The target was a DUF1902 domain-containing protein from Methylococcaceae.

Target sequence: MNQPLKISAQWDEEAHVWVATSNDVAGLAIEASTIDGLIERLKIVIPELMALNHQELTGDELPFMLDGFMTTRTHAH

Starting antibody Fv, with its heavy (HC) and light (LC) chains each numbered sequentially: VH: EVQLQQSGADLVKPGASVKLSCTASGFTLTDYHIHWVKQRPEQGLEWIGRINNYEDTLKYDPKFQGKATITTDTSSNTAYLQLSSLTSEDTAVYYCASSLQALGFLLHYWGQGTSVTVSS VL: DIQMTQSPASLSASVGETVTITCRASGNINNRVAWYQQKQGKSPQLLVYSASYLADGVPSRFSGSGSGTQYSLKINSLQPEDFGSYYCQHLYNPLLTFGGGTKLEIK

Computed backbone of the complex, before any changes:
Amino acid sequence: MNQPLKISAQWDEEAHVWVATSNDVAGLAIEASTIDGLIERLKIVIPELMALNHQELTGDELPFMLDGFMTTRTHAH
Amino acid sequence: EVQLQQSGADLVKPGASVKLSCTASGFTLTDYHIHWVKQRPEQGLEWIGRINNYEDTLKYDPKFQGKATITTDTSSNTAYLQLSSLTSEDTAVYYCASSLQALGFLLHYWGQGTSVTVSS
Amino acid sequence: DIQMTQSPASLSASVGETVTITCRASGNINNRVAWYQQKQGKSPQLLVYSASYLADGVPSRFSGSGSGTQYSLKINSLQPEDFGSYYCQHLYNPLLTFGGGTKLEIK
């Protein structure tokens, strides 16, 4: 029924931040140094952006899904 | 009302440096990305880089690594672009641009541009 | 790094015509694309973001479309104020590369 909004998170190794973007929340592009920080920001900005984009909101809650990956490196020695 | 006011035109000699400014009003730089964009005469737009003051991150296009330095002064709500070792290739109009908080990659608000002319 | 190939580089059209400008990305950018208009002597202005969302104040004769690697900006019923240059930009982190631009001239 209510499919969660899909938010993609990608780790930027050079900048040391998670970058969140979405096709379900038009124009979304935010950064946070931790996943917890990213989630807290998403809770604030998702409803604001959807209103700005004139995207319809139904119900009292907006479920969203954070799908992310990280490519990083470690020292071999 | 959101506005980005840029510094005035510069005429500079090859090998010198220049520092361009971009002062924001209607929003606080601490929550926004500031982007810089280059446009050579009769040419297209080139993205130089961006600074995110919230996470203290910087990203540059590799073509501008070592040429451009992006900084901000949050107390004056001003972003800066410094260009070093100027050559004729640096003759261009330079724009600052920004967007609403969570639209950090969009160039929604634009400054008026600063013309830099490098002449020998 | 993802590159944007924009075509045509220049275009002449009459008032009332419909024109289409295209951008091809060298890799899938998942609709992370914006379109900008730059009138002669002015700063660029955002027209479209997320491939198909019109920025506030942009006339409805502008529309964006596409997916994957292929994106288009369409201008229906071209008006005299529409001449100028148009640029696509991918917003697919980490670099935000512009297309080469399209100069639209009104006949």

All structures and binding effects here were computed rather than measured, and may be mistaken.

## Step 1: HC T57R

The edit HC T57R ranked worse than the starting design. In CDR-H2, the threonine had rested against target A15 and V17 and hydrogen-bonded to target E31. Arginine kept only the V17 contact and formed no salt bridge with E31, so its charge apparently earned nothing. The starting design remained the current lead.

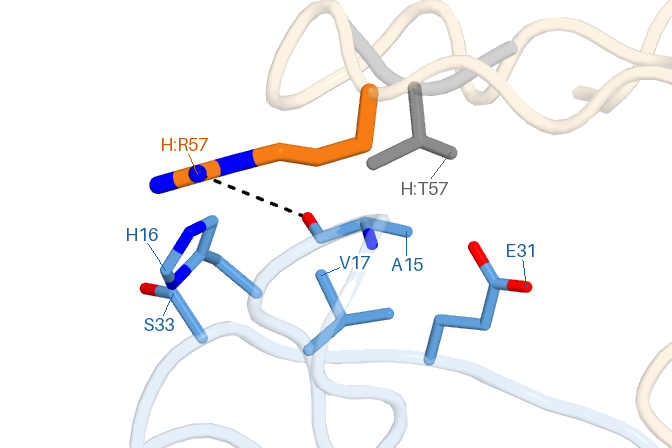
HC T57R near target A15, V17 and E31, with the old side chain gray, the new one orange and target residues blue. Throughout, dashed lines are the polar contacts of just the one model drawn; the description keeps to bonds found in a majority of the models.

## Step 2: HC N52R

With HC N52R, the modelled interaction became far weaker. The CDR-H2 asparagine had hydrogen-bonded to target E31, whereas the variant had no reliable bound arrangement. A long, positive side chain may have been hard to accommodate near target R41. The edit was dropped.

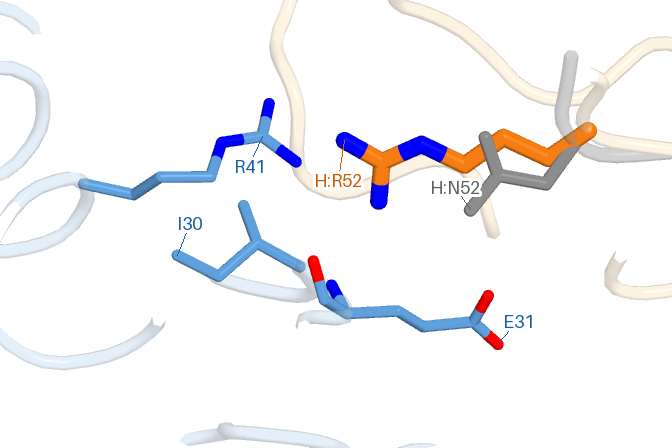
HC N52R, laid onto the earlier design's pose, near target I30, E31 and R41.

## Step 3: LC N93T

LC N93T, in CDR-L3, had a negative predicted effect and was discarded. Asparagine had lain against target V19, but threonine made no consistent contact, and HC T57 also lost its packing on target A15 and V17. Threonine, which branches close to the backbone, perhaps lacked the reach.

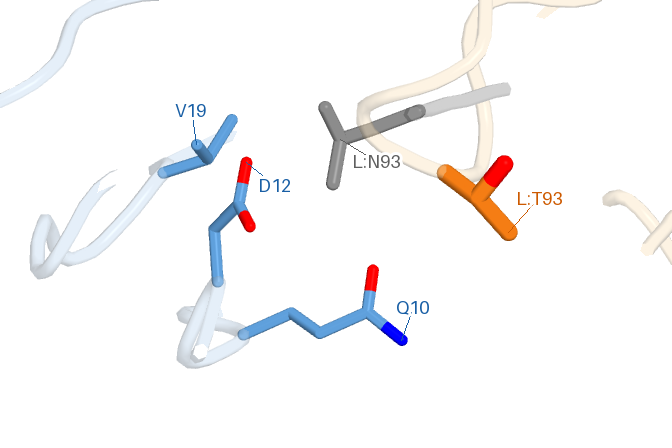
LC N93T with target Q10, D12 and V19.

## Step 4: HC H33E, LC N31S and LC Y53T

Together, HC H33E, LC N31S and LC Y53T ranked far worse and were not kept. The complex could not be modelled with confidence. The first edit put an acid where histidine had grazed the acidic target E31, and the second shortened a residue at the fringe of target N23. The third removed a CDR-L2 ring covering target A26, N53 and Q55. Repulsion and lost packing were both plausible, but could not be separated.

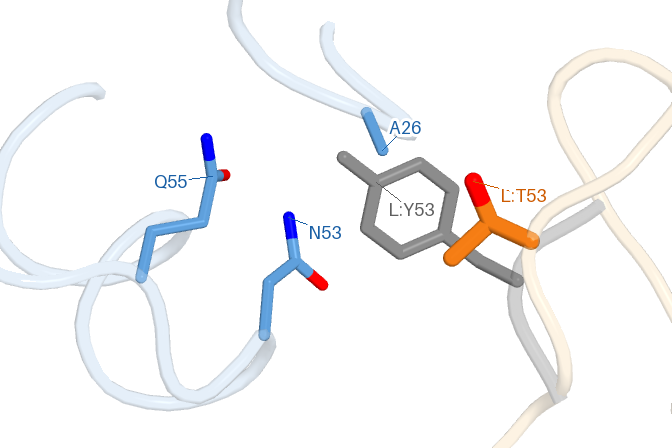
LC Y53T with target A26, N53 and Q55.

## Step 5: HC Y54E, HC T57S and LC N30E

The combination of HC Y54E, HC T57S and LC N30E ranked better and became the current lead. HC Y54 had simply leaned on R41 in the target helix; glutamate added a salt bridge, and neighbouring HC E55 gained one too. HC S57 gave up target A15 but retained the V17 contact and the E31 hydrogen bond. LC E30, in CDR-L1, hydrogen-bonded to target N23 through its backbone. Charge pairing may have helped, although no edit was tested alone.

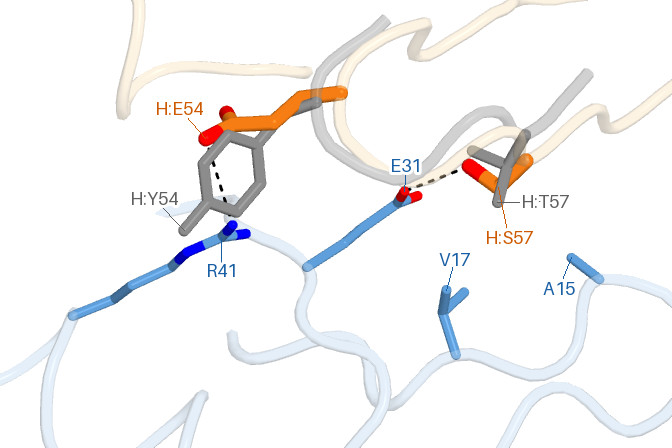
HC T57S and HC Y54E with target A15, V17, E31 and R41.

## Step 6: HC F105W

The predicted effect of HC F105W was strongly negative, and the current lead stood. In CDR-H3, phenylalanine had contacted target A29, and tryptophan reached V19 as well. However, LC N93 lost both its contact with V19 and its hydrogen bond to target Q10, suggesting that the larger ring crowded its neighbour.

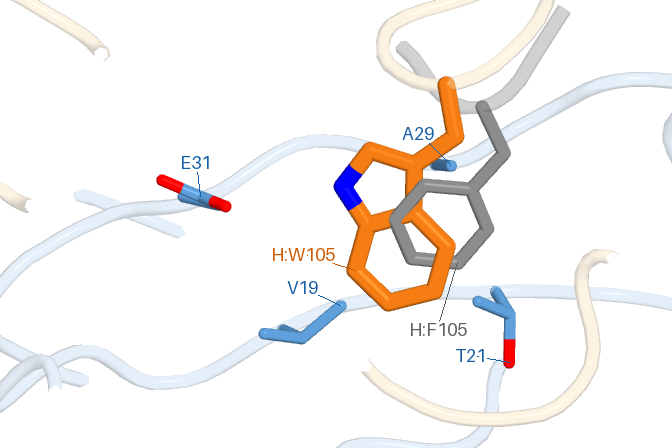
HC F105W with target V19, T21, A29 and E31.

## Step 7: HC E55L and HC L103M

HC E55L and HC L103M together strengthened the modelled interaction, and both were carried forward. HC L55 preserved the packing on target V17, E31 and A32 while giving up a hydrogen bond to the S33 backbone and the salt bridge to R41. Removing an acid beside target E31 may have outweighed those losses. HC M103, in CDR-H3, touched target G27 and L49 just as leucine had. Either edit could have been responsible.

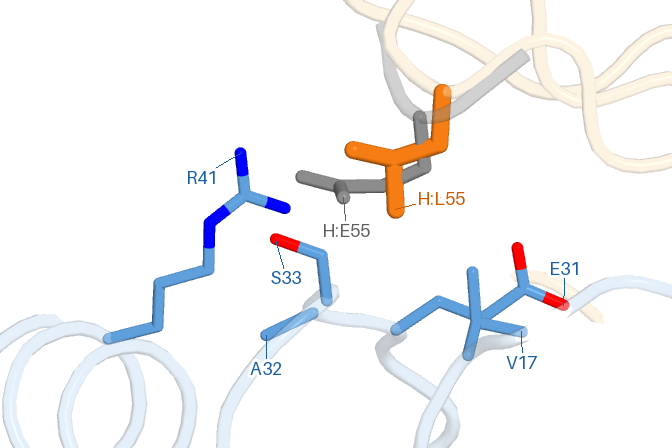
HC E55L with target V17, E31, A32, S33 and R41.

## Step 8: HC N52R and LC Y53I

Pairing HC N52R with LC Y53I ranked worse than the current lead, which was retained. Arginine lost the hydrogen bond to target E31 and sat near the like charge of target R41, while the HC E54 salt bridge disappeared. This supported repulsion as an explanation for step 2. Isoleucine only skimmed target A26, where tyrosine had covered A26, N53 and Q55 and hydrogen-bonded to Q55, so both edits may have contributed.

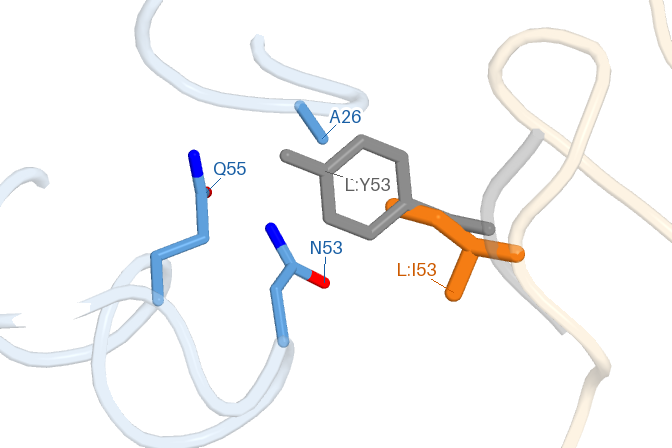
LC Y53I with target A26, N53 and Q55.

## Step 9: HC L58I

HC L58I left the ranking essentially unchanged and was not adopted. This CDR-H2 leucine had only brushed target A15, and isoleucine made no lasting contact, so little seemed to be at stake.

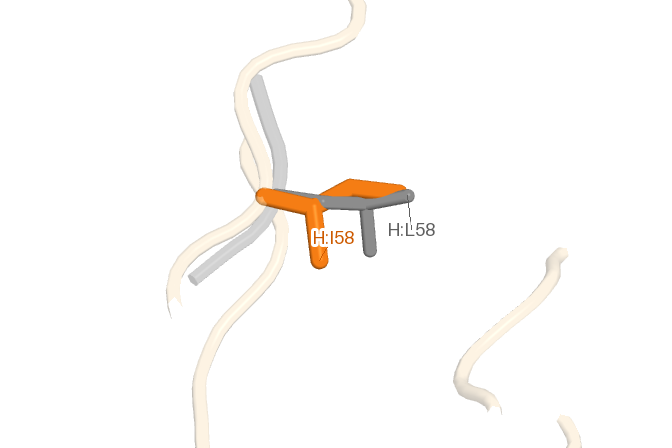
HC L58I, with no target residue close enough to be drawn.

## Step 10: HC H33N, HC S57W and LC N93W

The predicted effect of HC H33N, HC S57W and LC N93W was neutral, and none was retained. HC W57 exchanged the hydrogen bond to target E31 for broad packing across A15, V17, V19 and E31. LC W93 maintained contact with target V19, and HC N33 remained marginal to E31. Extra nonpolar contact may have offset the lost bond, but the added bulk brought no net gain.

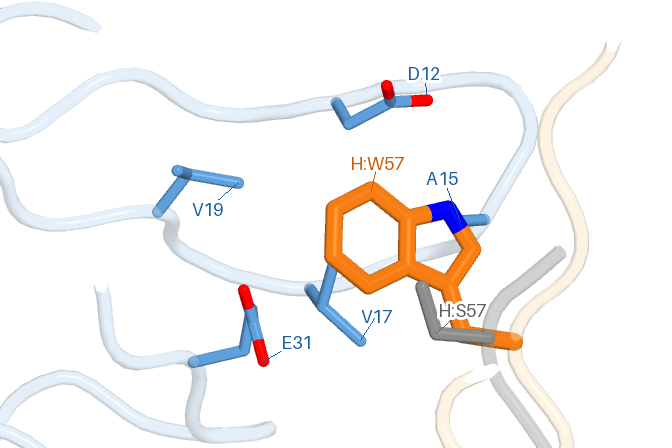
HC S57W with target D12, A15, V17, V19 and E31.

## Step 11: HC L55F, HC K59T and LC N31S

The modelled interaction weakened with HC L55F, HC K59T and LC N31S, so the set was dropped. Phenylalanine touched the same target residues as leucine. HC T59, however, could not replace the lysine's salt bridges to target D12 and E14, and LC S31 lost the hydrogen bond and packing at target N23. The missing charge pairs were a likely cost, though not an isolated one.

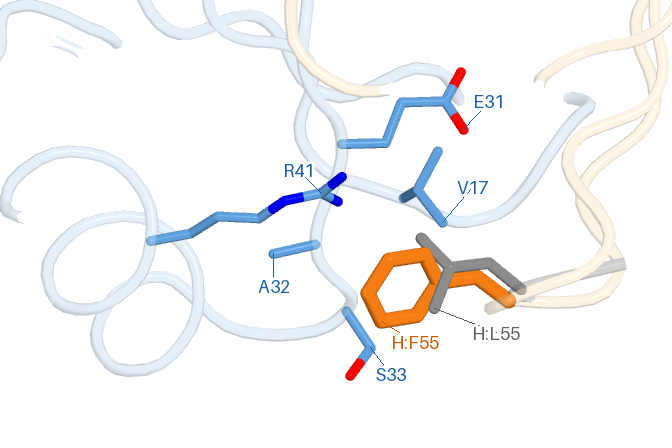
HC L55F with target V17, E31, A32, S33 and R41.

## Step 12: HC G104N

HC G104N ranked worse and was set aside. Asparagine preserved the backbone-to-backbone hydrogen bond between CDR-H3 and target A29 and added packing there. Elsewhere, HC S57 switched its hydrogen bond from target E31 to the A15 backbone, and LC N31 lost its packing on target N23. A side chain here may have nudged the antibody out of its preferred position.

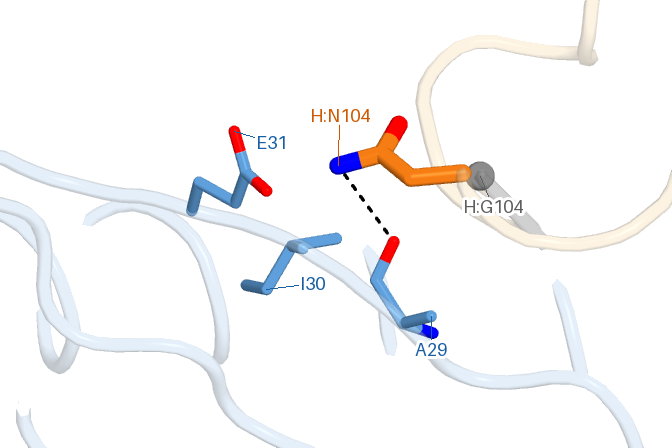
HC G104N with target A29, I30 and E31.

## Step 13: HC H33L

For HC H33L, in CDR-H1, the predicted effect was negligible, and histidine stayed. Both side chains lay at the edge of target E31, suggesting that this position tolerated an uncharged replacement in the current lead.

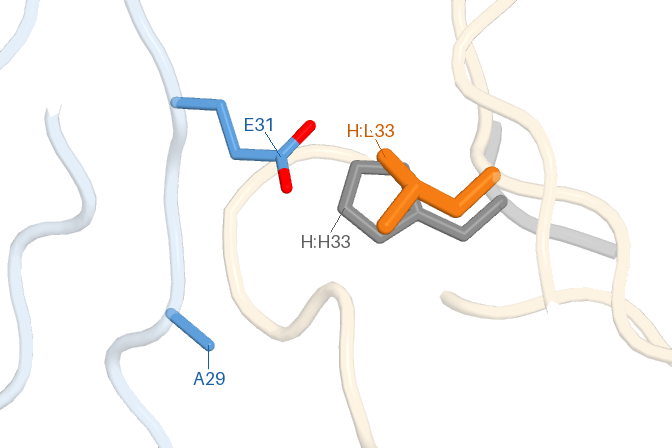
HC H33L with target A29 and E31.

## Step 14: LC N31I

LC N31I ranked level with the current lead and was not carried forward. Isoleucine still packed against target N23 but could not hydrogen-bond to it. Adjacent LC R32 took up such a bond, possibly compensating.

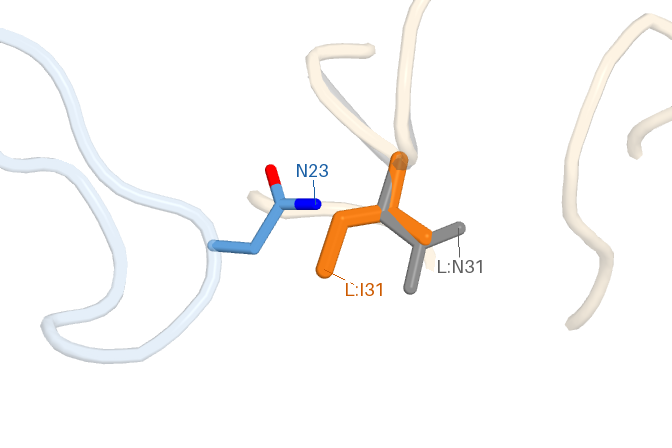
LC N31I beside target N23.

## Step 15: HC L106Q

After HC L106Q, the modelled interaction was weaker, so leucine was kept. Glutamine met target G27 more closely than the CDR-H3 leucine had, but LC S50 lost its hydrogen bond to the G27 backbone. The new polar side chain may have disturbed that pairing.

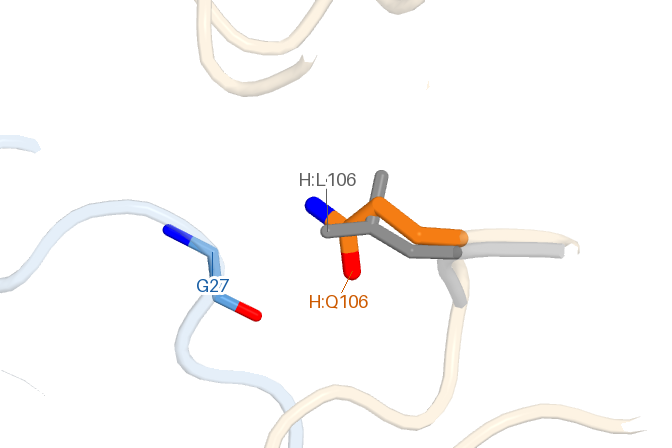
HC L106Q beside target G27.

## Step 16: HC F105I

HC F105I had a negative predicted effect and was dropped. Phenylalanine by now spanned target V19, T21 and A29, of which isoleucine reached only A29. Taken with step 6, this suggested a site suited to a single flat ring, with isoleucine too small and tryptophan too large.

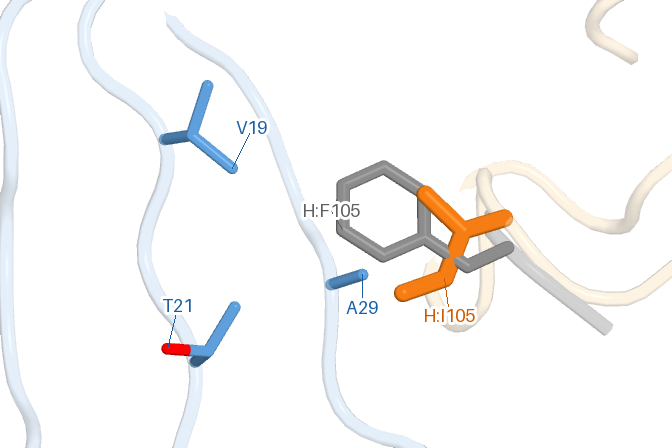
HC F105I with target V19, T21 and A29.

## Step 17: HC N52L

HC N52L ranked better and became the current lead. Leucine packed against target E31 in place of the asparagine's hydrogen bond, and HC H33 now hydrogen-bonded to that glutamate. The acid thus apparently gained nonpolar cover without losing a polar partner. Unlike arginine, leucine brought no positive charge toward target R41.

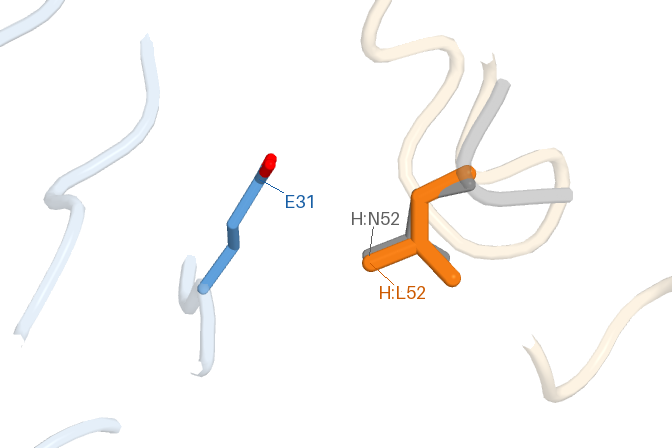
HC N52L beside target E31.

## Step 18: LC N93P

With LC N93P, the modelled interaction was about as strong as before, and asparagine was retained. Proline lost the hydrogen bond to target Q10 but packed on V19 and T21. Across the variants at this position, staying in touch with V19 seemed more important than side-chain polarity.

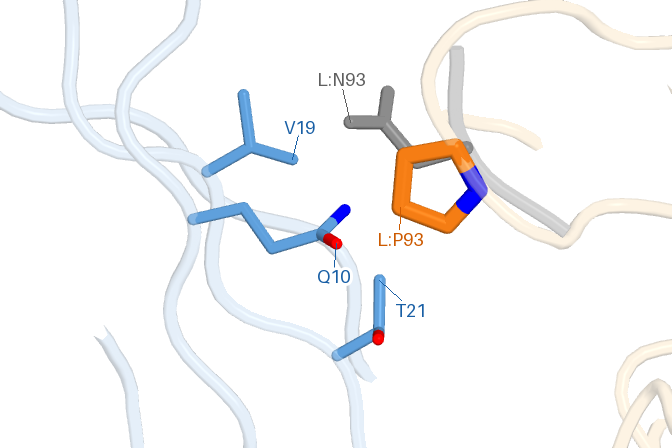
LC N93P with target Q10, V19 and T21.

## The final design

The best design came from step 17 and ranked far better than the start, with a confidently predicted interface. It carried HC N52L, Y54E, E55L, T57S and L103M, together with LC N30E.

Final sequence: VH: EVQLQQSGADLVKPGASVKLSCTASGFTLTDYHIHWVKQRPEQGLEWIGRILNELDSLKYDPKFQGKATITTDTSSNTAYLQLSSLTSEDTAVYYCASSLQAMGFLLHYWGQGTSVTVSS VL: DIQMTQSPASLSASVGETVTITCRASGNIENRVAWYQQKQGKSPQLLVYSASYLADGVPSRFSGSGSGTQYSLKINSLQPEDFGSYYCQHLYNPLLTFGGGTKLEIK

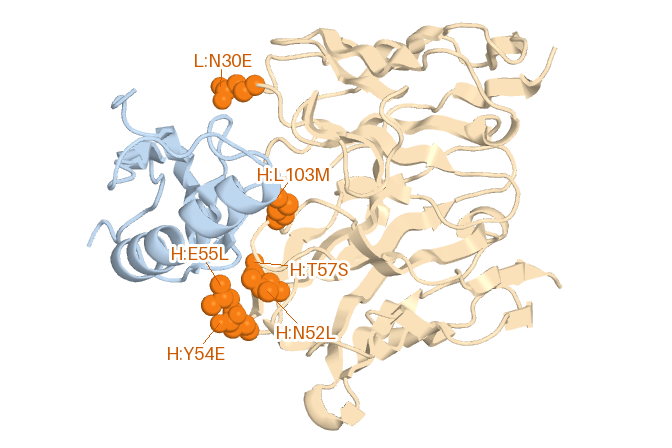
The whole final complex, with the target pale blue, the binder pale orange and side chains that differ from the start as orange spheres.

## What the target wants from a binder

The predictions favored surrounding target E31 with both polar and nonpolar partners: a salt bridge from HC R50, hydrogen bonds from HC H33 and S57, and leucines at HC 52 and 55. Of the accepted edits, only HC N52L was tested alone. HC K59 supplied a positive charge for target D12 and E14. HC E54 arrived in a favorable set, but its salt bridge to target R41 was not among the final contacts.

In CDR-H3, HC A102 and G104 paired with the backbone of target A29, while HC M103 provided a nonpolar contact with helical L49 and L52. The models preferred glycine at HC 104, phenylalanine at HC 105 and leucine at HC 106. LC Y49 and Y53 laid aromatic rings over target A26 and N53, and LC 93 appeared to need a side chain that reached target V19.

The predictions disfavored arginine at HC 52 or 57, threonine at LC 93, asparagine at HC 104, glutamine at HC 106, and either enlarging or shrinking HC F105. Less certainly, because these edits came in groups, they argued against an acid at HC 33 and against removing HC K59 or LC Y53.